# Fitting a two-helix minibinder to a WXG100 protein

Let's begin with a tryptophan, perched on a loop at one end of a long, mostly helical binding site. It belongs to our target, a WXG100 family type VII secretion target from an unclassified Streptomyces. We have no binding measurements here: every structure and every outcome is a prediction.

Here is the target: MSGDPAKVENPRRQALVRLKSDIEHEMRDLTGLLKKASADVGEKRSWAGRNAKTWHSDIEGRRKVMLAQLGNLIPAVQAEINQAPERVSPAEAKMMRLDLQG

And here is our starting binder, 94 residues long: DAGLSPEERENKRAREKAKRYLRAVIRAAERFIRKLKKAKRQLERDLARMIAEAGPGDAEKIAENKRLLRHLGNWIAALESERDFMKAIVEALN

The predicted pose of the binder on its target:
């Protein structure tokens, strides 16, 4: 129960929610850009010879690895969000805000 | 460009287009890395305080935060490797 009236919203939980949102947004942007770069490198193989084929394969493989690694990170962040109390004491919040600065 | 055939001009344009997209990937990765490193530093300070103030019931919470920081560190390293690879391709296309 996080509903004690003497408590305030948990700054650490809020920061984790923002982190998750940032990860999701930035990863969509990055994977879209990688797909475009992979297409253009592969599409023009004649000007780059054997290197273009190698680069295309490496870009695609790296994209797949990055997506798989995201499957480990997002659940870890979500687990911390789920376990964090929604509200904490004002003293706890003050210490959390100091930790989260910088 | 004056000495280039139509095919050579098209290949040059395609190479420059590929470099533009690769540079956009590099910029996006660097932005993402900066955000992740900031979050990692913040969570590391929070973990240090948890450890310093730990009681008997805190062991699992500490272990969970260590796992989160490990996953975050692994992801940052993967992004840095991807950024560096894309930079190498851009250099090879010059």
């Amino acid at each position: 129960m996080s509903g004690d009236p003497a408590k305030v919203e948990n700054p650490r939980r809020q920061a984790l929610v923002r982190l998750k949102s940032d990860i999701e947004h930035e990863m969509r942007d990055l994977t879209g850009l990688l797909k475009k770069a992979s297409a253009d490198v592969g599409e023009k193989r004649s000007w780059a010879g054997r290197n273009a084929k190698t680069w295309h394969s490496d870009i695609e493989g790296r994209r797949k690895v990055m997506l798989a690694q995201l499957g480990n990170l997002i659940p870890a962040v979500q687990a911390e969000i789920n376990q964090a109390p929604e509200r904490v004491s004002p003293a706890e919040a003050k210490m959390m805000r100091l930790d989260l600065q910088g | 460009d004056a000495g280039l055939s139509p095919e050579e001009r098209e290949n040059k344009r395609a190479r420059e287009k590929a470099k533009r997209y690769l540079r956009a990937v590099i910029r996006a990765a660097e932005r993402f890395i900066r955000k992740l490193k900031k979050a990692k530093r913040q969570l590391e300070r929070d973990l240090a305080r948890m450890i310093a103030e730990a009681g008997p019931g805190d062991a699992e919470k500490i272990a969970e935060n260590k796992r989160l920081l490990r996953h975050l560190g692994n992801w940052i390293a993967a992004l840095e490797s991807e950024r560096d690879f894309m930079k190498a391709i851009v250099e090879a296309l010059n």

That tryptophan is target Trp47. Beyond it runs a hydrophobic strip edged with charges, and the binder lays two helices along it. In each round, we make substitutions in the best design so far, the incumbent, and compare.

## Round 1: K66M and I89A

So, the K66M and I89A variant versus the incumbent: predicted binding is about the same. Both sit on helix 2, where position 66 makes no lasting target contact either way. At 89, isoleucine touches target Trp55 and Ile59, while alanine reaches only Trp55. Binder Leu22 meets that tryptophan as Ala92 and Leu93 leave it, which may partly compensate. We keep the starting design.

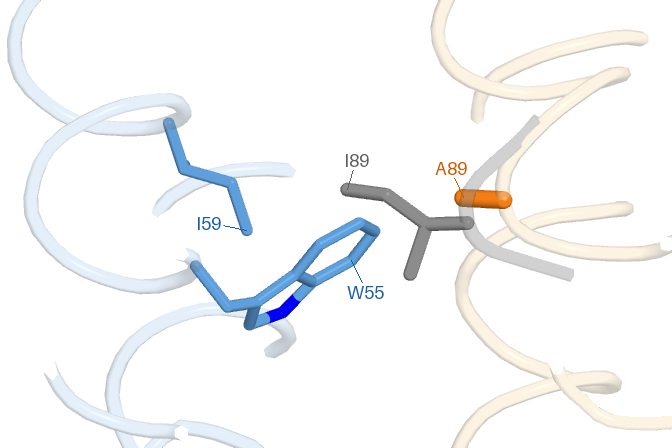
I89A beside target Trp55 and Ile59, with the old side chain gray, the new one orange and target residues blue. Dashes in these pictures mark polar contacts in a single prediction; the discussion ignores those that don't recur across predictions.

## Round 2: L22I

Predicted binding verdict, L22I in the binder: steady. This helix 1 leucine rests against target Ala37, whereas isoleucine only grazes Ala37 and Val41. Binder Met50 also leaves target Arg12. Neither contact seems decisive, and the incumbent stays.

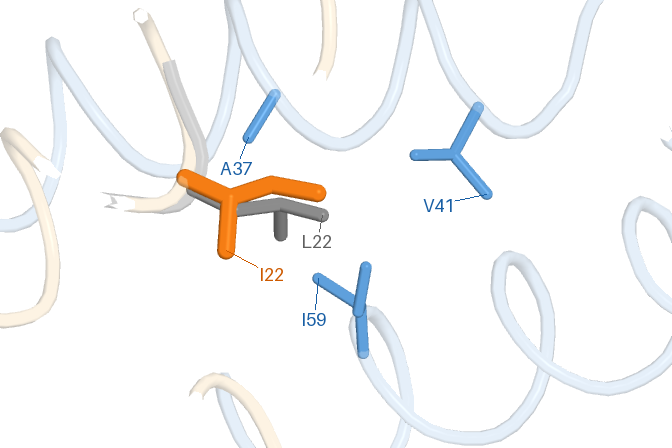
L22I with target Ala37, Val41 and Ile59.

## Round 3: R15G

The R15G substitution spares predicted affinity for the target. Arginine on helix 1 lies against target Trp47, and glycine, with no side chain, gives up nearly all of that contact. Conspicuous as the tryptophan is, this pairing apparently adds little. We keep Arg15.

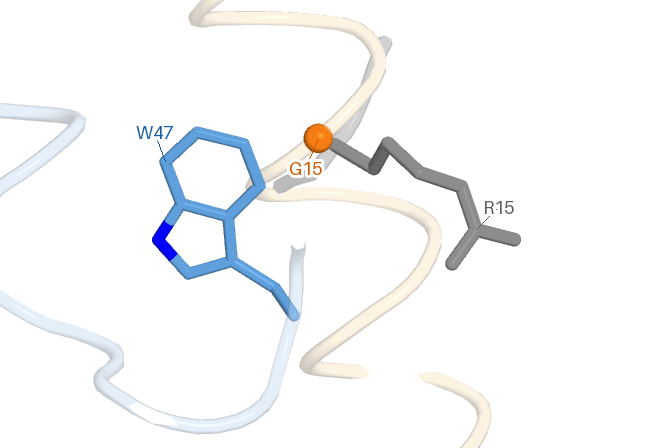
R15G next to target Trp47.

## Round 4: N11I and L72E

So, N11I with L72E versus the incumbent: the variant is predicted to bind far more weakly. Position 11, on helix 1, loses target Trp47. On helix 2, Leu72 nestles against target Leu73, which glutamate hardly reaches. Binder Phe32 and Glu82 also lose target Met27 and Met66, respectively.

A charge on the hydrophobic strip is the likely culprit, since carboxylates are costly to remove from water, but we can't separate the substitutions. We drop both.

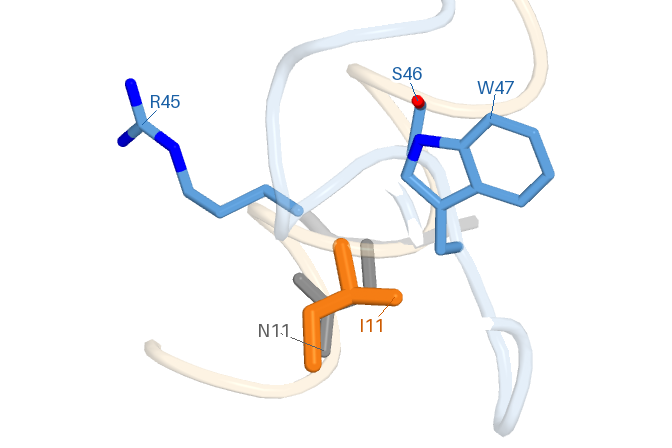
N11I near target Arg45, Ser46 and Trp47.

## Round 5: R41M and I89A

Computed binding verdict, R41M with I89A: steady. On helix 1, methionine brushes target Gly102, where arginine has no stable contact. Ala89 again keeps target Trp55 and loses Ile59, and binder Leu22 again meets Trp55. This suggests that bulk at 89 is dispensable, though neither substitution is carried forward.

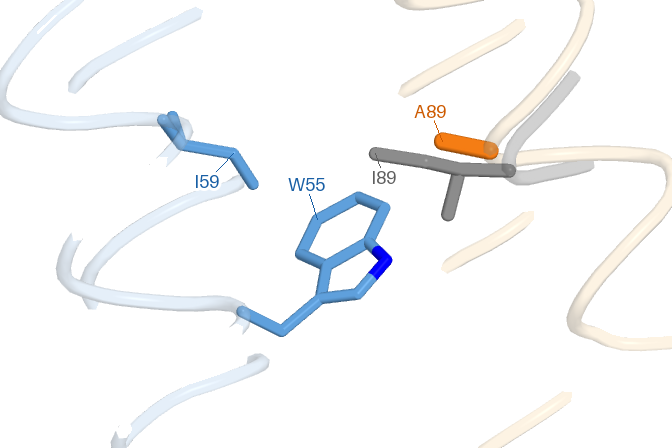
I89A with target Trp55 and Ile59.

## Round 6: F32Y

The F32Y substitution leaves modelled affinity about where it is. On helix 1, phenylalanine covers target Ile23, Glu26 and Met27. Tyrosine keeps Glu26, trades the others for Leu30, and hydrogen-bonds to Asp29. The polar bond may offset lost packing, and we stay with Phe32.

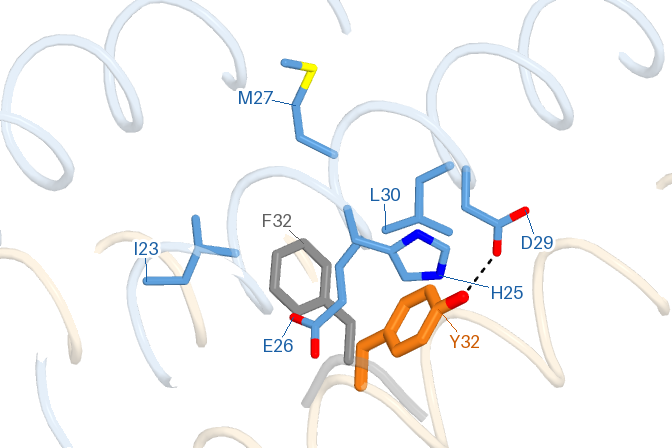
F32Y among target Ile23, Glu26, Met27, Asp29 and Leu30.

## Round 7: L79M

So, L79M versus the incumbent: the variant is expected to bind more weakly. On helix 2, leucine and methionine both merely skim target Leu30 and Met66, so the contacts don't explain the loss. Leu79 stays.

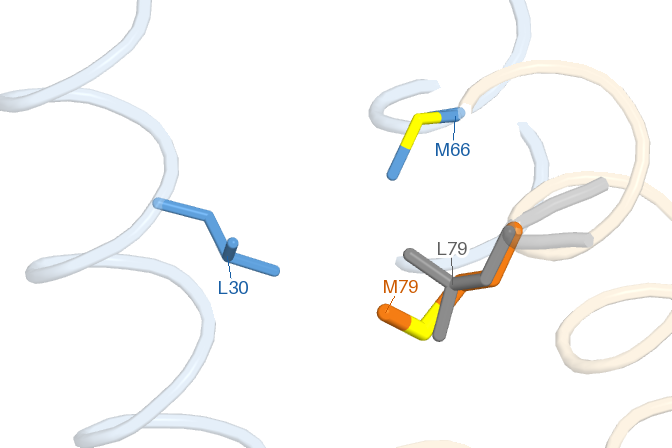
L79M beside target Leu30 and Met66.

## Round 8: D46S

Predicted binding verdict, D46S in the binder: improved. Asp46, on helix 1, forms a salt bridge with target Arg12, but also sits near the negative charge of target Asp99. Neutral serine still engages Arg12, through a hydrogen bond. Relief from repulsion plausibly outweighs the lost bridge, and this variant becomes the incumbent.

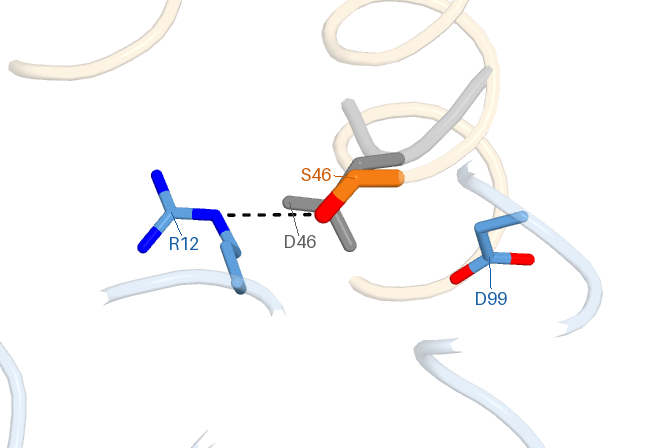
D46S with target Arg12 and Asp99.

## Round 9: E82I

The E82I substitution boosts predicted affinity for the target. On helix 2, glutamate lies against target Arg62 and Met66 and pairs with the arginine's charge. Isoleucine gives up that salt bridge, keeps the packing and reaches target Leu34. Nearby, binder Phe85 gains target Trp55, although helix 1 sheds some contacts. This spot appears to suit a hydrophobic side chain, and we carry Ile82 forward with Ser46.

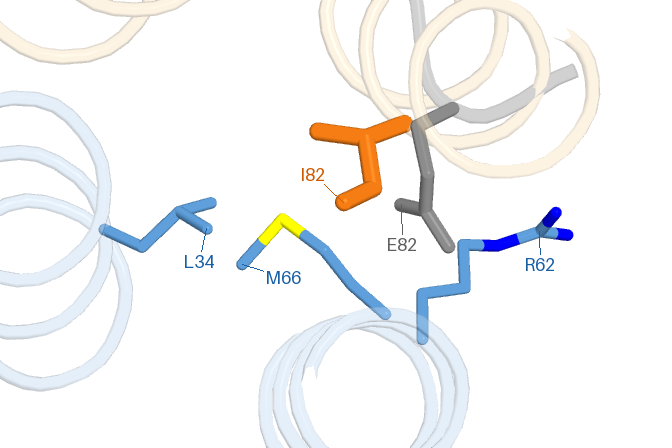
E82I among target Leu34, Arg62 and Met66.

## Round 10: S81A

So, S81A versus the incumbent: they are predicted to bind alike. Serine on helix 2 hydrogen-bonds to target Arg62, which alanine scarcely touches. Water can often replace such a partner, which may be why the loss costs so little. We retain Ser81.

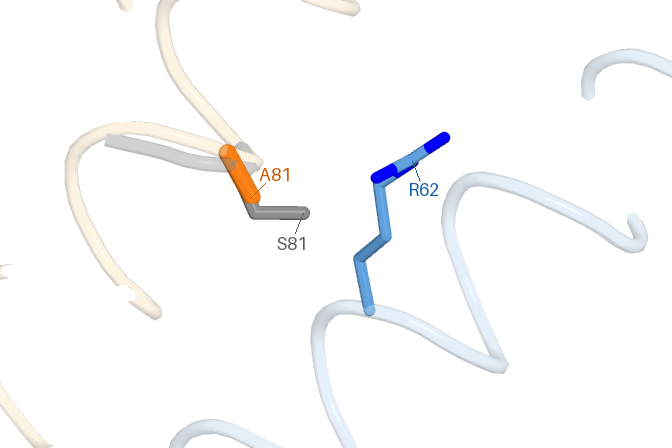
S81A next to target Arg62.

## Round 11: A28D and Q42N

Modelled binding verdict, A28D with Q42N: steady. Both are on helix 1, where position 28 makes only glancing contact before and after. Asn42 preserves glutamine's packing and hydrogen bond at target Leu100, and adds a bond to the Gly102 backbone. Meanwhile, binder Lys35 loses its salt bridge to target Glu26. Gains and losses may cancel, and the incumbent stands.

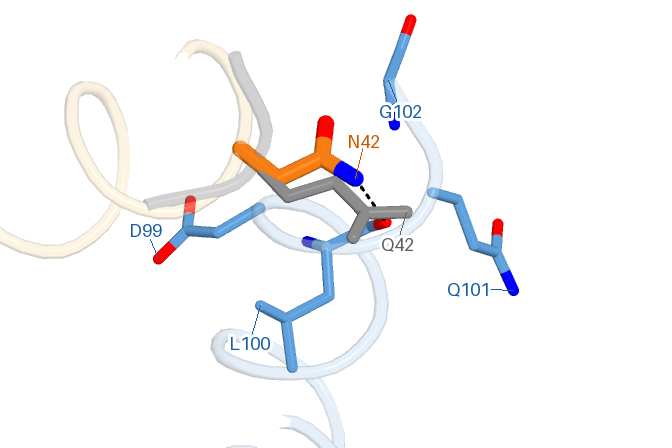
Q42N alongside target Asp99, Leu100, Gln101 and Gly102.

## Round 12: A28V

The A28V substitution has little effect on computed affinity. Alanine just grazes target Asp29, Leu30 and Leu33, while the larger valine settles against both leucines. The chemistry matches, yet the extra packing brings no clear benefit, so Ala28 remains.

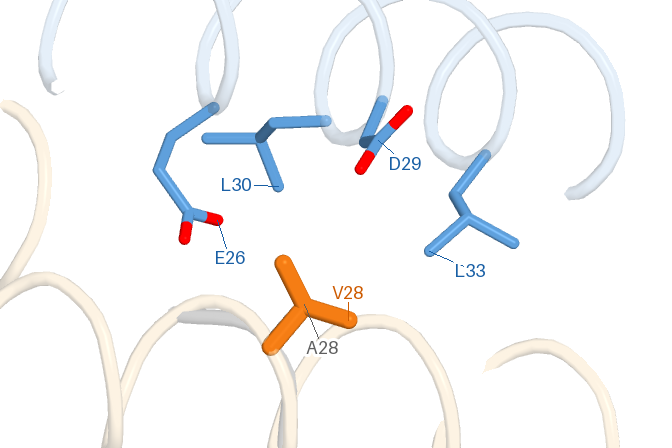
A28V with target Glu26, Asp29, Leu30 and Leu33.

## Round 13: R31K and K61R

So, R31K with K61R versus the incumbent: a predicted tie. On helix 1, Lys31 loses arginine's salt bridges to target Glu26 and Asp29. On helix 2, position 61 goes from brushing target Gln83 to pairing with Glu80, but also approaches the positive Arg12. These electrostatic effects may balance, and we take neither substitution.

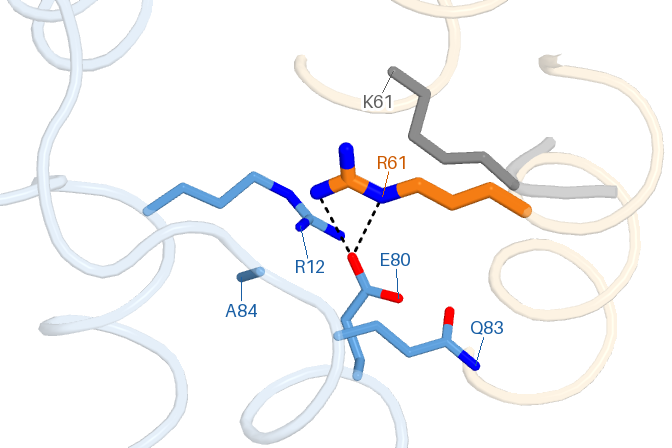
K61R near target Arg12, Glu80 and Gln83.

## Round 14: K17R and R31K

Predicted binding verdict, K17R with R31K: steady. Position 17, on helix 1, goes from leaning on target Asp40 to forming a salt bridge with it, while Lys31 again forfeits arginine's bridges. Either those matter little or each partner substitution compensates. The incumbent holds.

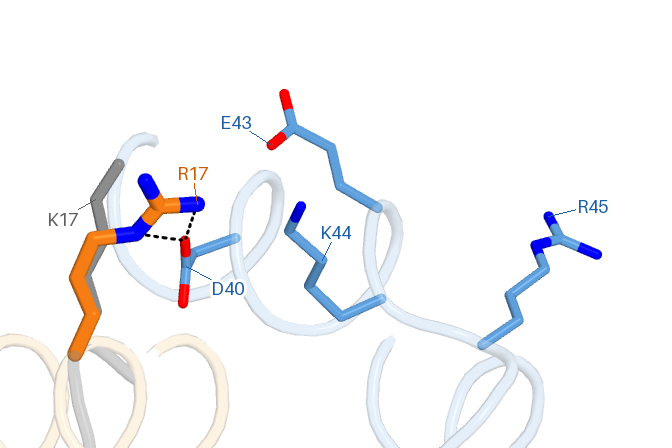
K17R beside target Asp40, Glu43, Lys44 and Arg45.

## Round 15: A28Y

The A28Y substitution spares expected affinity for the target. Reaching much farther than alanine, tyrosine hydrogen-bonds to target Glu26 and spreads over Asp29, Leu30 and Leu33. However, binder Arg31 loses its bridge to Glu26, and binder Val25 leaves target Leu34. It looks like an even trade, and we keep alanine.

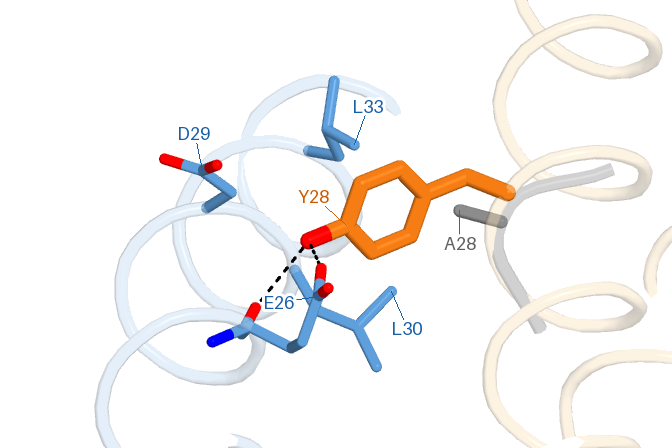
A28Y among target Glu26, Asp29, Leu30 and Leu33.

## Round 16: H71Y

So, H71Y versus the incumbent: modelled binding is much the same. Histidine on helix 2 rests on target Asn72 and Leu73, and tyrosine's larger ring extends to Ala76 as well. Either ring seems adequate, and His71 stays.

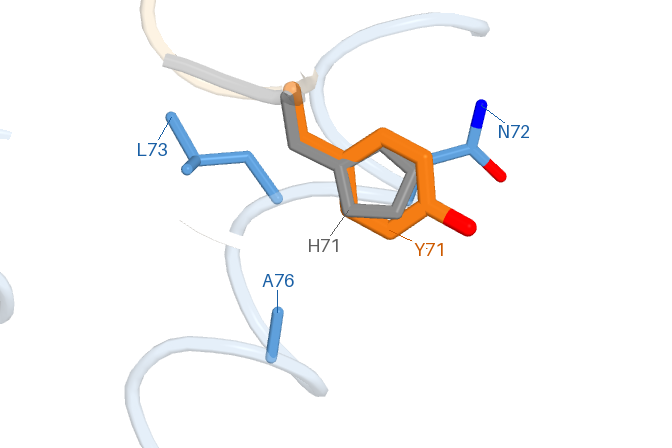
H71Y with target Asn72, Leu73 and Ala76.

## Round 17: Y21S and I51E

Computed binding verdict, Y21S with I51E: steady. Both lie on helix 1, with position 51 free of lasting target contact. Tyr21 covers target Ala37 and Asp40. Serine keeps both, touches Lys36 and hydrogen-bonds to Asp40, while binder Ala18 meets target Asp40 and Val41. A closer approach may make up for the missing ring. We adopt neither substitution.

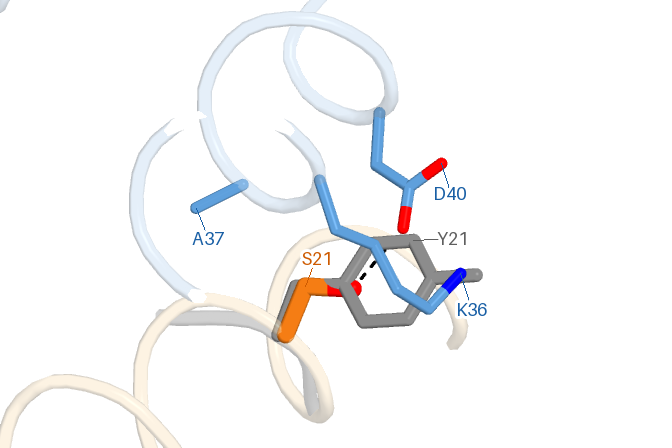
Y21S beside target Lys36, Ala37 and Asp40.

## Round 18: W75F and I89S

Together, W75F and I89S boost predicted affinity for the target. Both are on helix 2. Phe75 touches the same target residues as tryptophan: Met27, Met66, Gln69, Leu70 and Leu73. Ser89 loses target Ile59 but stays against Trp55 and adds a hydrogen bond to it. Elsewhere, binder Leu22 gains Trp55, and Ile82 loses target Leu34.

The smaller ring may fit more comfortably, or serine may offer a bond that isoleucine and alanine cannot. Neither is tested alone, so the credit goes to the pair, and both join the incumbent.

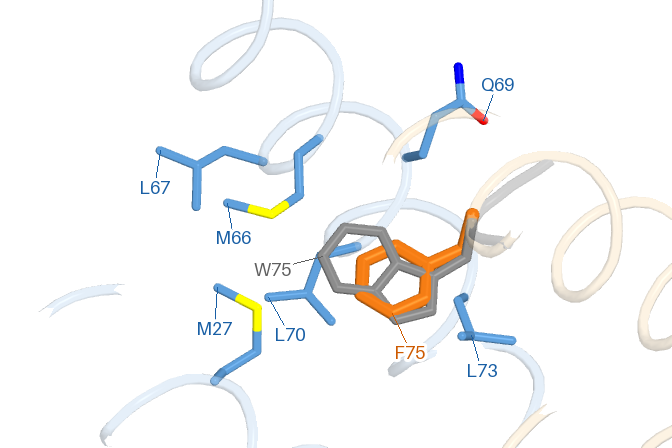
W75F among target Met27, Met66, Gln69, Leu70 and Leu73.

## Round 19: R45Y and N65D

So, R45Y with N65D versus the incumbent: predicted binding is about equal. On helix 1, Tyr45 stays against target Asp99 but exchanges arginine's bonds to the Asp99 and Gln101 backbone for a bond to Gly102. On helix 2, Asn65 hydrogen-bonds to target Arg12 and Glu80. Aspartate makes a salt bridge with Arg12, but its charge lands near Glu80, perhaps cancelling the gain. We keep the incumbent.

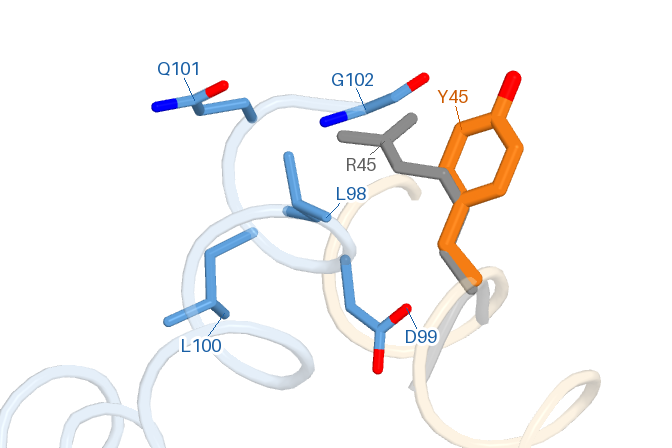
R45Y alongside target Asp99, Leu100, Gln101 and Gly102.

## What this target wants

Our best design comes from round 18. It carries D46S, W75F, E82I and I89S, and is predicted to bind far better than the start.

Here is its sequence: DAGLSPEERENKRAREKAKRYLRAVIRAAERFIRKLKKAKRQLERSLARMIAEAGPGDAEKIAENKRLLRHLGNFIAALESIRDFMKASVEALN

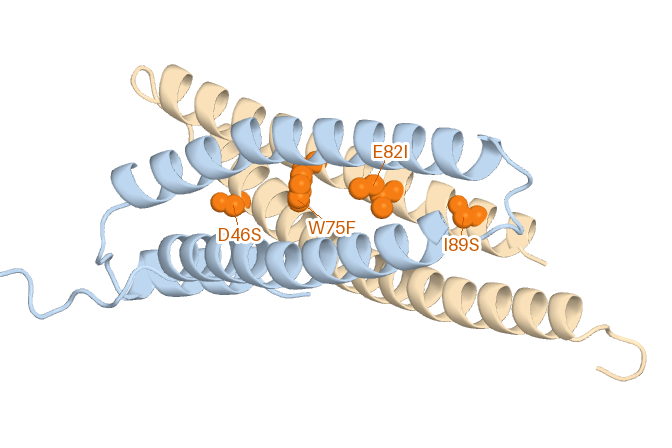
The final complex, with the target pale blue, the binder pale orange and side chains that differ from the start as orange spheres.

The predictions favor a hydrophobic center. Binder Val25, Phe32, Leu68, Leu72, Phe75 and Ile82 cover the target's strip, and Phe85 and Met86 continue onto target Trp55 and Ile59. Isoleucine is preferred to glutamate at 82, even at the cost of a salt bridge.

Toward the ends, they favor small, neutral, polar side chains at two binder positions: Ser46 between target Arg12 and Asp99, and Ser89 beside target Trp55, the latter in combination with Phe75. Binder Lys17, Lys35 and Arg49 meet acidic residues along the rim, while positions 28, 71 and 81 tolerate the alternatives tried.

They argue against methionine at binder position 79 and, with less certainty about the cause, against a charge at 72. Extra contacts alone often leave predicted affinity unchanged. And where the target sets opposite charges side by side, as it does opposite position 46, the predictions suggest checking what a charged residue repels as well as what it attracts.